Designing an antibody Fv against NinG

The target was NinG: MKRITQREALDLGLTRFYTGKKCIHGHDSERYTLSGECVQCNNERARRQAKLRSEKMKAARMAREAA

The starting Fv, numbered sequentially along each chain, was: VH: QVQLVQSGAEVKKPGSSVKVSCKASGGSFNNLVLGWVRQAPGQGLEWVGSVFMIRGTTNYARKFQGRVTITADKSSNIAYMELTSLRFEDTAVYYCARVFTSIDKSTGALIPQPIVVWGQGTTVTVSS VL: QSALTQPPSASGSPGQSVTISCTGTYNDDDFSDEYSWYQQHAGKVPKLMIFENNPRISGVPDRFSGSKSGNTASLTVSGLQAEDEADYYCSSSPVLLQQLVFGGGTKLTVL

Co-folded model of the target and the binder:
Amino acid sequence: MKRITQREALDLGLTRFYTGKKCIHGHDSERYTLSGECVQCNNERARRQAKLRSEKMKAARMAREAA
Amino acid sequence: QVQLVQSGAEVKKPGSSVKVSCKASGGSFNNLVLGWVRQAPGQGLEWVGSVFMIRGTTNYARKFQGRVTITADKSSNIAYMELTSLRFEDTAVYYCARVFTSIDKSTGALIPQPIVVWGQGTTVTVSS
Amino acid sequence: QSALTQPPSASGSPGQSVTISCTGTYNDDDFSDEYSWYQQHAGKVPKLMIFENNPRISGVPDRFSGSKSGNTASLTVSGLQAEDEADYYCSSSPVLLQQLVFGGGTKLTVL
Repeated sequence: MKRITQREALDLGLTRFYTGKKCIHGHDSERYTLSGECVQCNNERARRQAKLRSEKMKAARMAREAA
Repeated sequence: QVQLVQSGAEVKKPGSSVKVSCKASGGSFNNLVLGWVRQAPGQGLEWVGSVFMIRGTTNYARKFQGRVTITADKSSNIAYMELTSLRFEDTAVYYCARVFTSIDKSTGALIPQPIVVWGQGTTVTVSS
Repeated sequence: QSALTQPPSASGSPGQSVTISCTGTYNDDDFSDEYSWYQQHAGKVPKLMIFENNPRISGVPDRFSGSKSGNTASLTVSGLQAEDEADYYCSSSPVLLQQLVFGGGTKLTVL
């Protein structure tokens, strides 16, 4: 991936940038221009949140069925 | 600190035209895309179109094709939106917007989202 | 703008969670996989909350989360607060048209 800074990405109006350095969690990943967050970190968080929502919906269905 | 400053409110008669300006400042812009979004009273957001400032390339929503013209002065970072043959239903707040871009990896197409900065809006009232 | 369908309203009490859906019509072959969410308080300009389906803009509280499953994007507001009362719009871009399309908007009421 071509290295650009967050400032350069802001000037270009691009949604992502790449520093060439790993994030604090060890990912070699692009970052979001508008938050600075590592894309891989966000993807892992999104997967975790989706799993929690699925577990809550399953529990709610089971509770309704037991009533 | 990017800022979008729009021209003032307009009152127009049916059948006339309106031209709204939008100046982008507070940043260095290499790929500036300015878009226009309108919102009629009590209604939702509606995309009008955009201009890629450095090329003057425009893209218009189908609903406005033939009535809208978006132009660019790239040296001053000012875009203009002109809407002709005004009708009562064109009464709305017209927002200028800085649109970021991503590149669709499968097609190479420029994806004009998200809208990151909004202007203050220009109220256009069409009244007889 | 019937191409992205949102419920016209949603409501919840403080502390509850509310989910607002945004569904593309037909098969979503024409839309990019990327959805954005905007918040608009009454009388204010809209502001970007969520882009690329789930990342938040800097300064947006983490009780706001976005997700996508199939052709439906969702915005979830957990721990609902009075200031969350606003209109919420999703948007996406038809790949072939390279334009933005907005959903019809959802008025979120905090009871």

All structures and binding changes here were computed by a structure prediction model, not measured.

The first trial changed heavy isoleucine 54 to glycine and heavy threonine 101 to lysine. Ile54 had no lasting contact with NinG, while Thr101, in CDR-H3, paired its backbone with the target's Gly13 and Thr15. Once both mutations were in, predicted affinity was higher, and this became the running best. Lys101 kept the pairing and added a hydrogen bond to the target's Leu12 backbone. That may have helped, but neither mutation was tested alone.

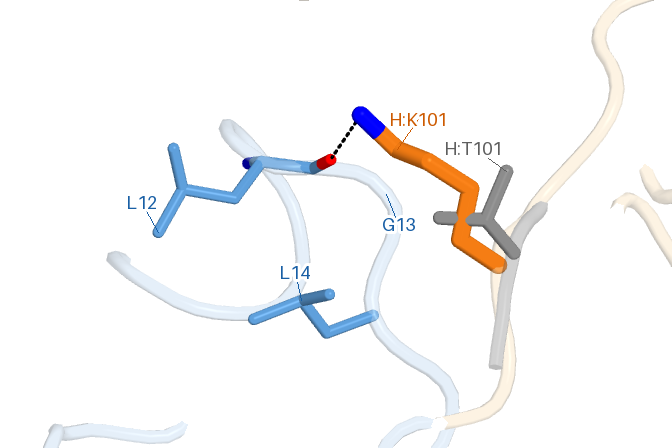
Heavy threonine 101 to lysine, with the old side chain gray, the new one orange, and target Leu12, Gly13 and Leu14 blue. In every panel, a dashed line is a polar contact in that particular model; only those that persist from model to model count as bonds in the text.

Next door, the second trial changed heavy phenylalanine 100 to leucine. The ring had rested against the target's Leu10, Gly13, Leu14, Thr15 and Leu34. In the model, the mutation made the binder far less sticky. Leucine no longer reached Leu10 or Leu14, and heavy Arg98 lost its bond to the target's Asp11 backbone. Being hydrophobic was apparently not enough without the ring's breadth.

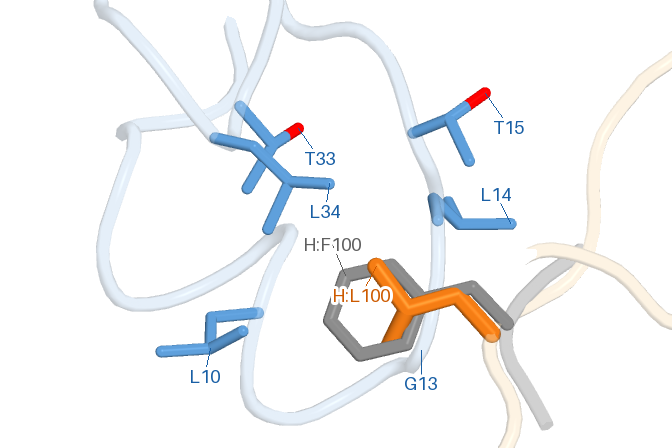
Heavy phenylalanine 100 to leucine, among target Leu10, Leu14, Thr15 and Leu34.

The third trial moved to CDR-L2, changing light serine 58 to aspartate. Serine's backbone had been hydrogen-bonded to that of the target's Leu34. Against the running best, the predicted outcome was a wash, and serine stayed. Aspartate only grazed the target's Leu34 and Ser35, so the backbone bond seemed dispensable.

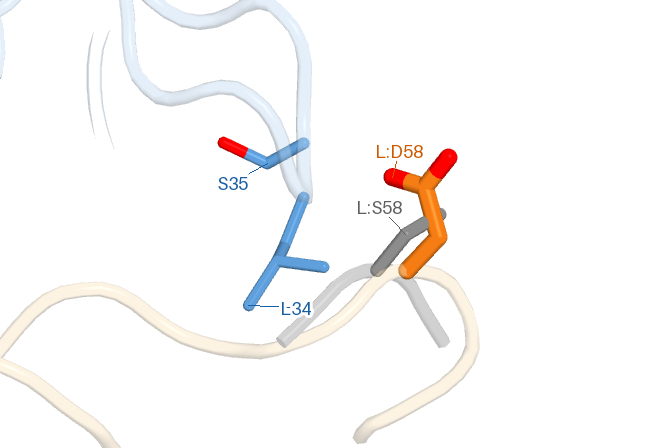
Light serine 58 to aspartate, beside target Leu34 and Ser35.

In the same loop, the fourth trial changed light proline 55 to valine. Proline had leaned on the target's Tyr32 and Asn42. With valine in place, expected affinity was essentially unchanged, and proline remained. Valine held Tyr32 but not Asn42, light Phe51 picked up the target's Thr15, and light Arg56 no longer sat near the target's like-charged Arg45. These shifts may have cancelled out.

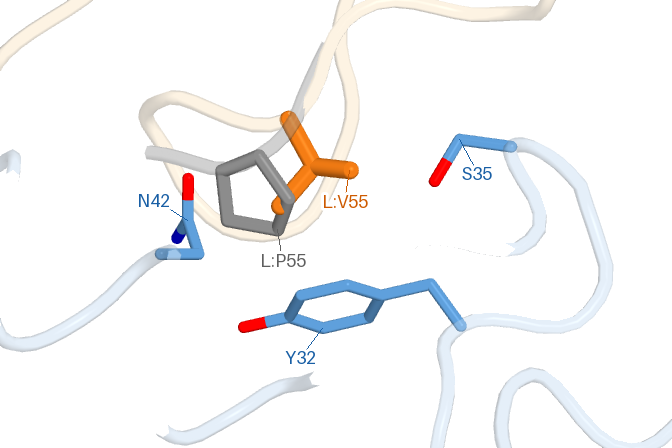
Light proline 55 to valine, near target Tyr32, Ser35 and Asn42.

The fifth trial changed heavy lysine 101 to glycine and heavy lysine 105 to proline. The former had bonded to the target's backbone at Leu12, Gly13 and Thr15, and the latter had sat near its positive Arg16. The pair left the modelled binder far less sticky, with no reliable placement on NinG. Flexible glycine or rigid proline could have distorted CDR-H3, but their effects could not be separated.

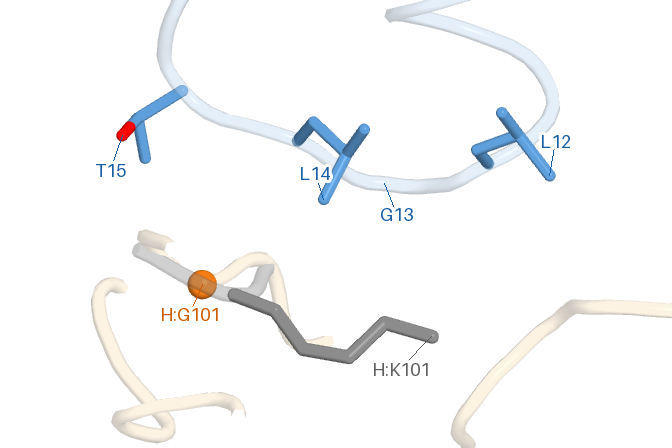
Heavy lysine 101 to glycine, with target Leu12 through Thr15.

The sixth trial changed light glutamate 52 to asparagine and light isoleucine 57 to leucine. Glutamate had formed a salt bridge with the target's Arg16 and a hydrogen bond with its Thr15, while isoleucine skimmed its Leu34. The computed outcome was a loss relative to the running best. Asn52 turned to the target's Tyr32, bonding and packing there, and Leu57 settled against Leu34. Giving up the charge pair was a plausible cause, though not an isolated one.

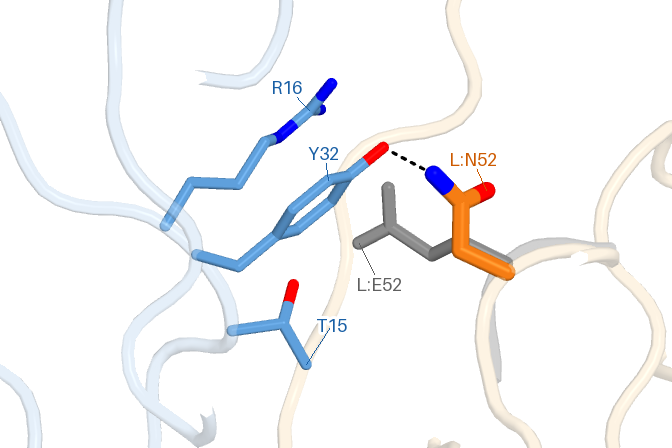
Light glutamate 52 to asparagine, with target Thr15, Arg16 and Tyr32.

The seventh trial changed light proline 55 to leucine, again at the spot touching the target's Tyr32 and Asn42. Once leucine was there, predicted affinity was much lower. The model found no trustworthy arrangement of the complex. Since valine had been tolerated, leucine was probably too long for the space.

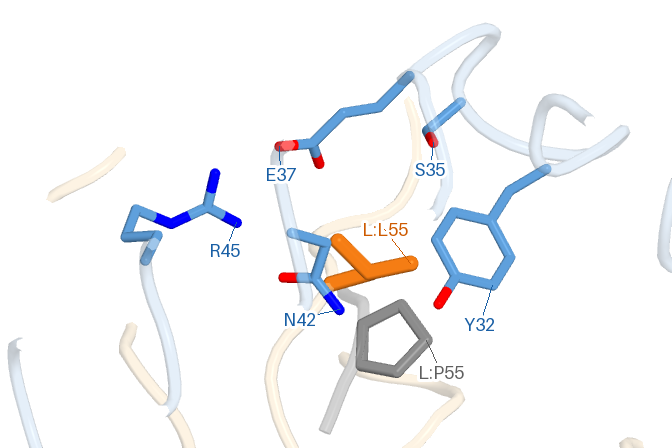
Light proline 55 to leucine, near target Tyr32, Asn42 and Arg45.

The eighth trial changed heavy phenylalanine 100 to glutamine, replacing the ring nestled among the target's Leu10, Leu14 and Leu34. This rendered the binder less sticky in the prediction. Glutamine packed only against Leu34, and heavy Arg98 let go of the target's Leu10 and Asp11 backbone. New contacts elsewhere, including heavy Pro114 against Leu34, evidently did not compensate. A polar amide seemed a poor match for this leucine-lined patch, though the contacts did not explain why leucine had fared worse still.

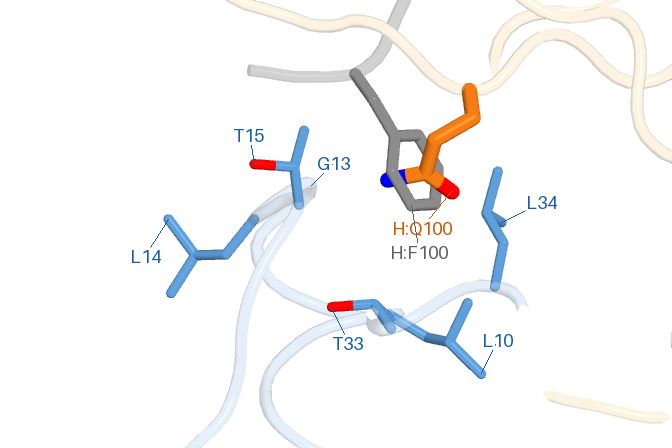
Heavy phenylalanine 100 to glutamine, among target Leu10, Leu14, Thr15 and Leu34.

The ninth trial changed light proline 55 to alanine, shrinking the residue that met the target's Tyr32 and Asn42. The predicted outcome was a gain, and alanine joined the running best. It kept Tyr32, and light Phe51 gained the target's Thr15. Valine had done the same without benefit, so contacts alone were no explanation. Size offered a likelier reading, with alanine favored, proline and valine tolerated, and leucine too large.

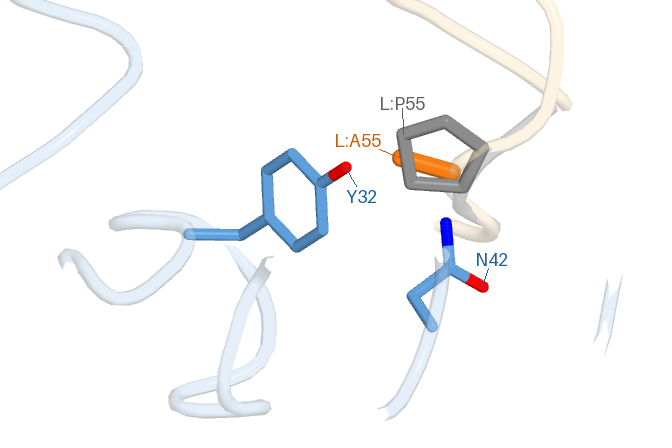
Light proline 55 to alanine, beside target Tyr32 and Asn42.

The tenth trial changed light glutamate 52 to tyrosine and light alanine 55 back to proline. Glutamate had held the target's Thr15 and Arg16, and alanine its Tyr32. With both mutations present, expected affinity was far lower, and no dependable pose emerged. Proline had allowed a well-defined complex before, so suspicion fell mainly on tyrosine, which was bulky and had no charge to offer Arg16.

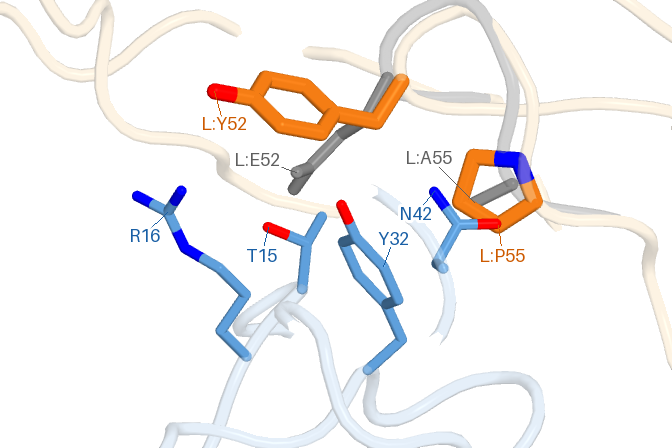
Light glutamate 52 to tyrosine and alanine 55 to proline, with target Thr15, Arg16, Tyr32 and Asn42.

The eleventh trial changed light phenylalanine 51 to serine and light asparagine 54 to phenylalanine. Phe51, a framework residue, had covered the target's Thr15, Tyr32 and Leu34, while Asn54 hydrogen-bonded to its Asn42. Together, the mutations made the modelled binder much less sticky. Ser51 scarcely reached Leu34, and Phe54 lay against the target's helical Ala46. Heavy Lys101 gained contacts, but the lost ring packing, the lost Asn42 bond, or both presumably mattered more.

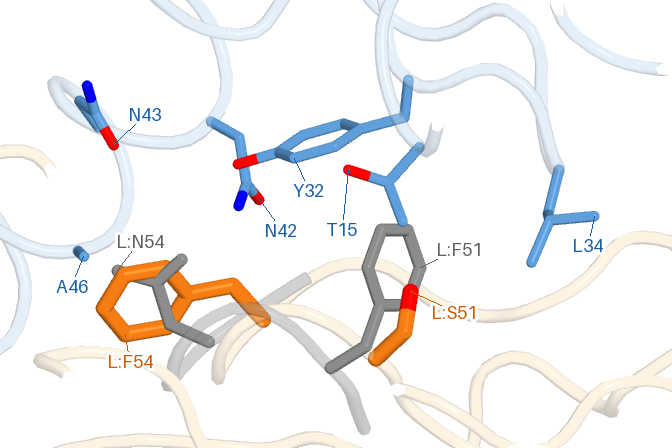
Light phenylalanine 51 to serine and asparagine 54 to phenylalanine, with target Tyr32, Leu34, Asn42 and Ala46.

The twelfth trial changed light isoleucine 57 to proline, at a position that only brushed the target's Leu34. The computed outcome was a gain, and this became the running best. Proline itself made only glancing contact with the target's Leu34 and Ser35, but neighboring light Ser58 gained a hydrogen bond to the Leu34 backbone. Proline may have steadied the loop in a useful shape.

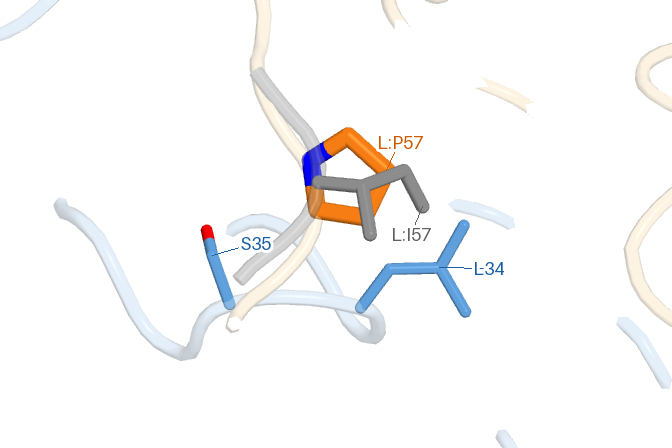
Light isoleucine 57 to proline, beside target Leu34 and Ser35.

The thirteenth trial changed heavy phenylalanine 100 to leucine and light phenylalanine 31 to leucine. The heavy ring had filled the target's leucine patch, whereas the light one, in CDR-L1, had no regular partner on NinG. Once both were replaced, predicted affinity was lower. Leu100 again missed the target's Leu10 and Leu14, and light Leu31 stayed disengaged. The second trial suggested that position 100 was responsible.

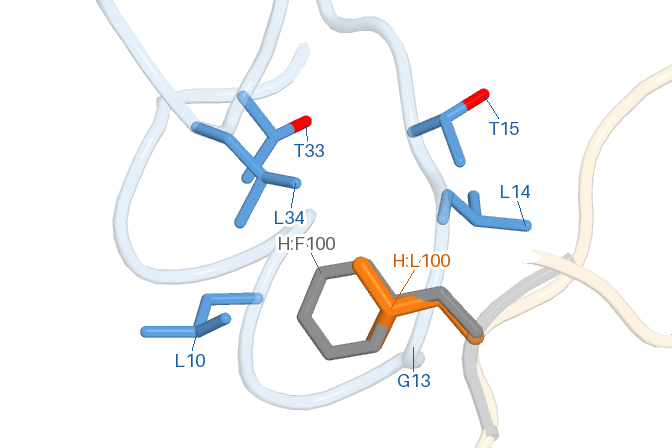
Heavy phenylalanine 100 to leucine, with target Leu10, Gly13, Leu14 and Leu34.

The fourteenth trial changed heavy serine 28 to threonine, at a CDR-H1 position without persistent target contact. The modelled binder was about as sticky as before, so serine stayed. Thr28 and heavy Asn31 both formed hydrogen bonds to the target's Asp11, perhaps merely replacing bonds to water.

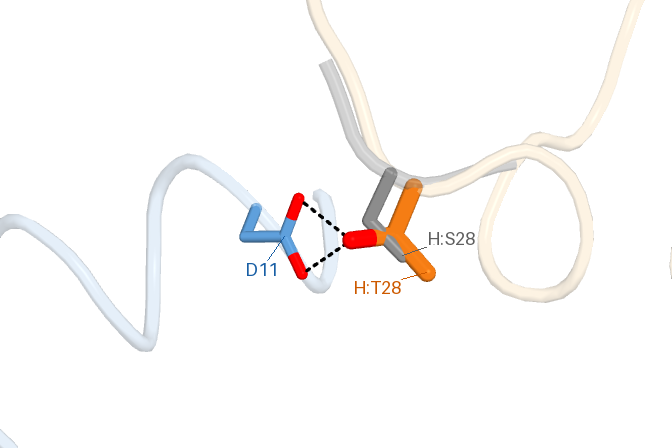
Heavy serine 28 to threonine, near target Asp11.

The fifteenth trial changed light aspartate 30 to glycine, in CDR-L1, where it had no stable contact with NinG. The predicted outcome was a wash, and the running best stood. Glycine did not engage the target either, which probably explained the indifference.

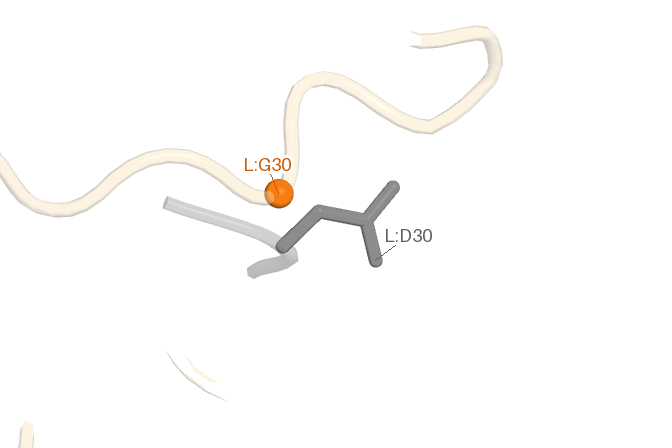
Light aspartate 30 to glycine, with no target residue near enough to draw.

The best design came from the twelfth trial and was predicted to bind far better than the start. It carried heavy isoleucine 54 to glycine, heavy threonine 101 to lysine, light proline 55 to alanine and light isoleucine 57 to proline.

Its sequence was: VH: QVQLVQSGAEVKKPGSSVKVSCKASGGSFNNLVLGWVRQAPGQGLEWVGSVFMGRGTTNYARKFQGRVTITADKSSNIAYMELTSLRFEDTAVYYCARVFKSIDKSTGALIPQPIVVWGQGTTVTVSS VL: QSALTQPPSASGSPGQSVTISCTGTYNDDDFSDEYSWYQQHAGKVPKLMIFENNARPSGVPDRFSGSKSGNTASLTVSGLQAEDEADYYCSSSPVLLQQLVFGGGTKLTVL

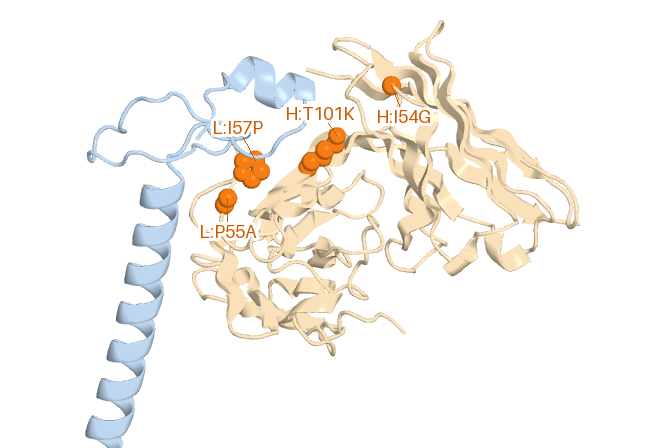
The final complex, with NinG pale blue, the binder pale orange, and side chains that differ from the start as orange spheres.

So what did NinG want from a binder? On the heavy chain, the predictions favored a broad aromatic ring at 100 against the target's Leu10, Leu14 and Leu34, with Arg98 and the backbone of residue 101 bonding to the target's backbone nearby. Lysine at 101 was favored together with glycine at 54, although its bond to the target's Leu12 did not persist in the final model.

On the light chain, they favored an aromatic ring at 51 over the target's Tyr32 and Leu34, an acid at 52 facing its Arg16, and an amide at 54 for its Asn42, though these were only tested in paired mutations. Single mutations supported a small alanine at 55 and a rigid proline at 57. The predictions argued against replacing the ring at heavy 100, crowding light 55, removing the charge at light 52, or combining glycine at heavy 101 with proline at 105, and they gave no clear reward for extra hydrogen bonds to the target's Asp11.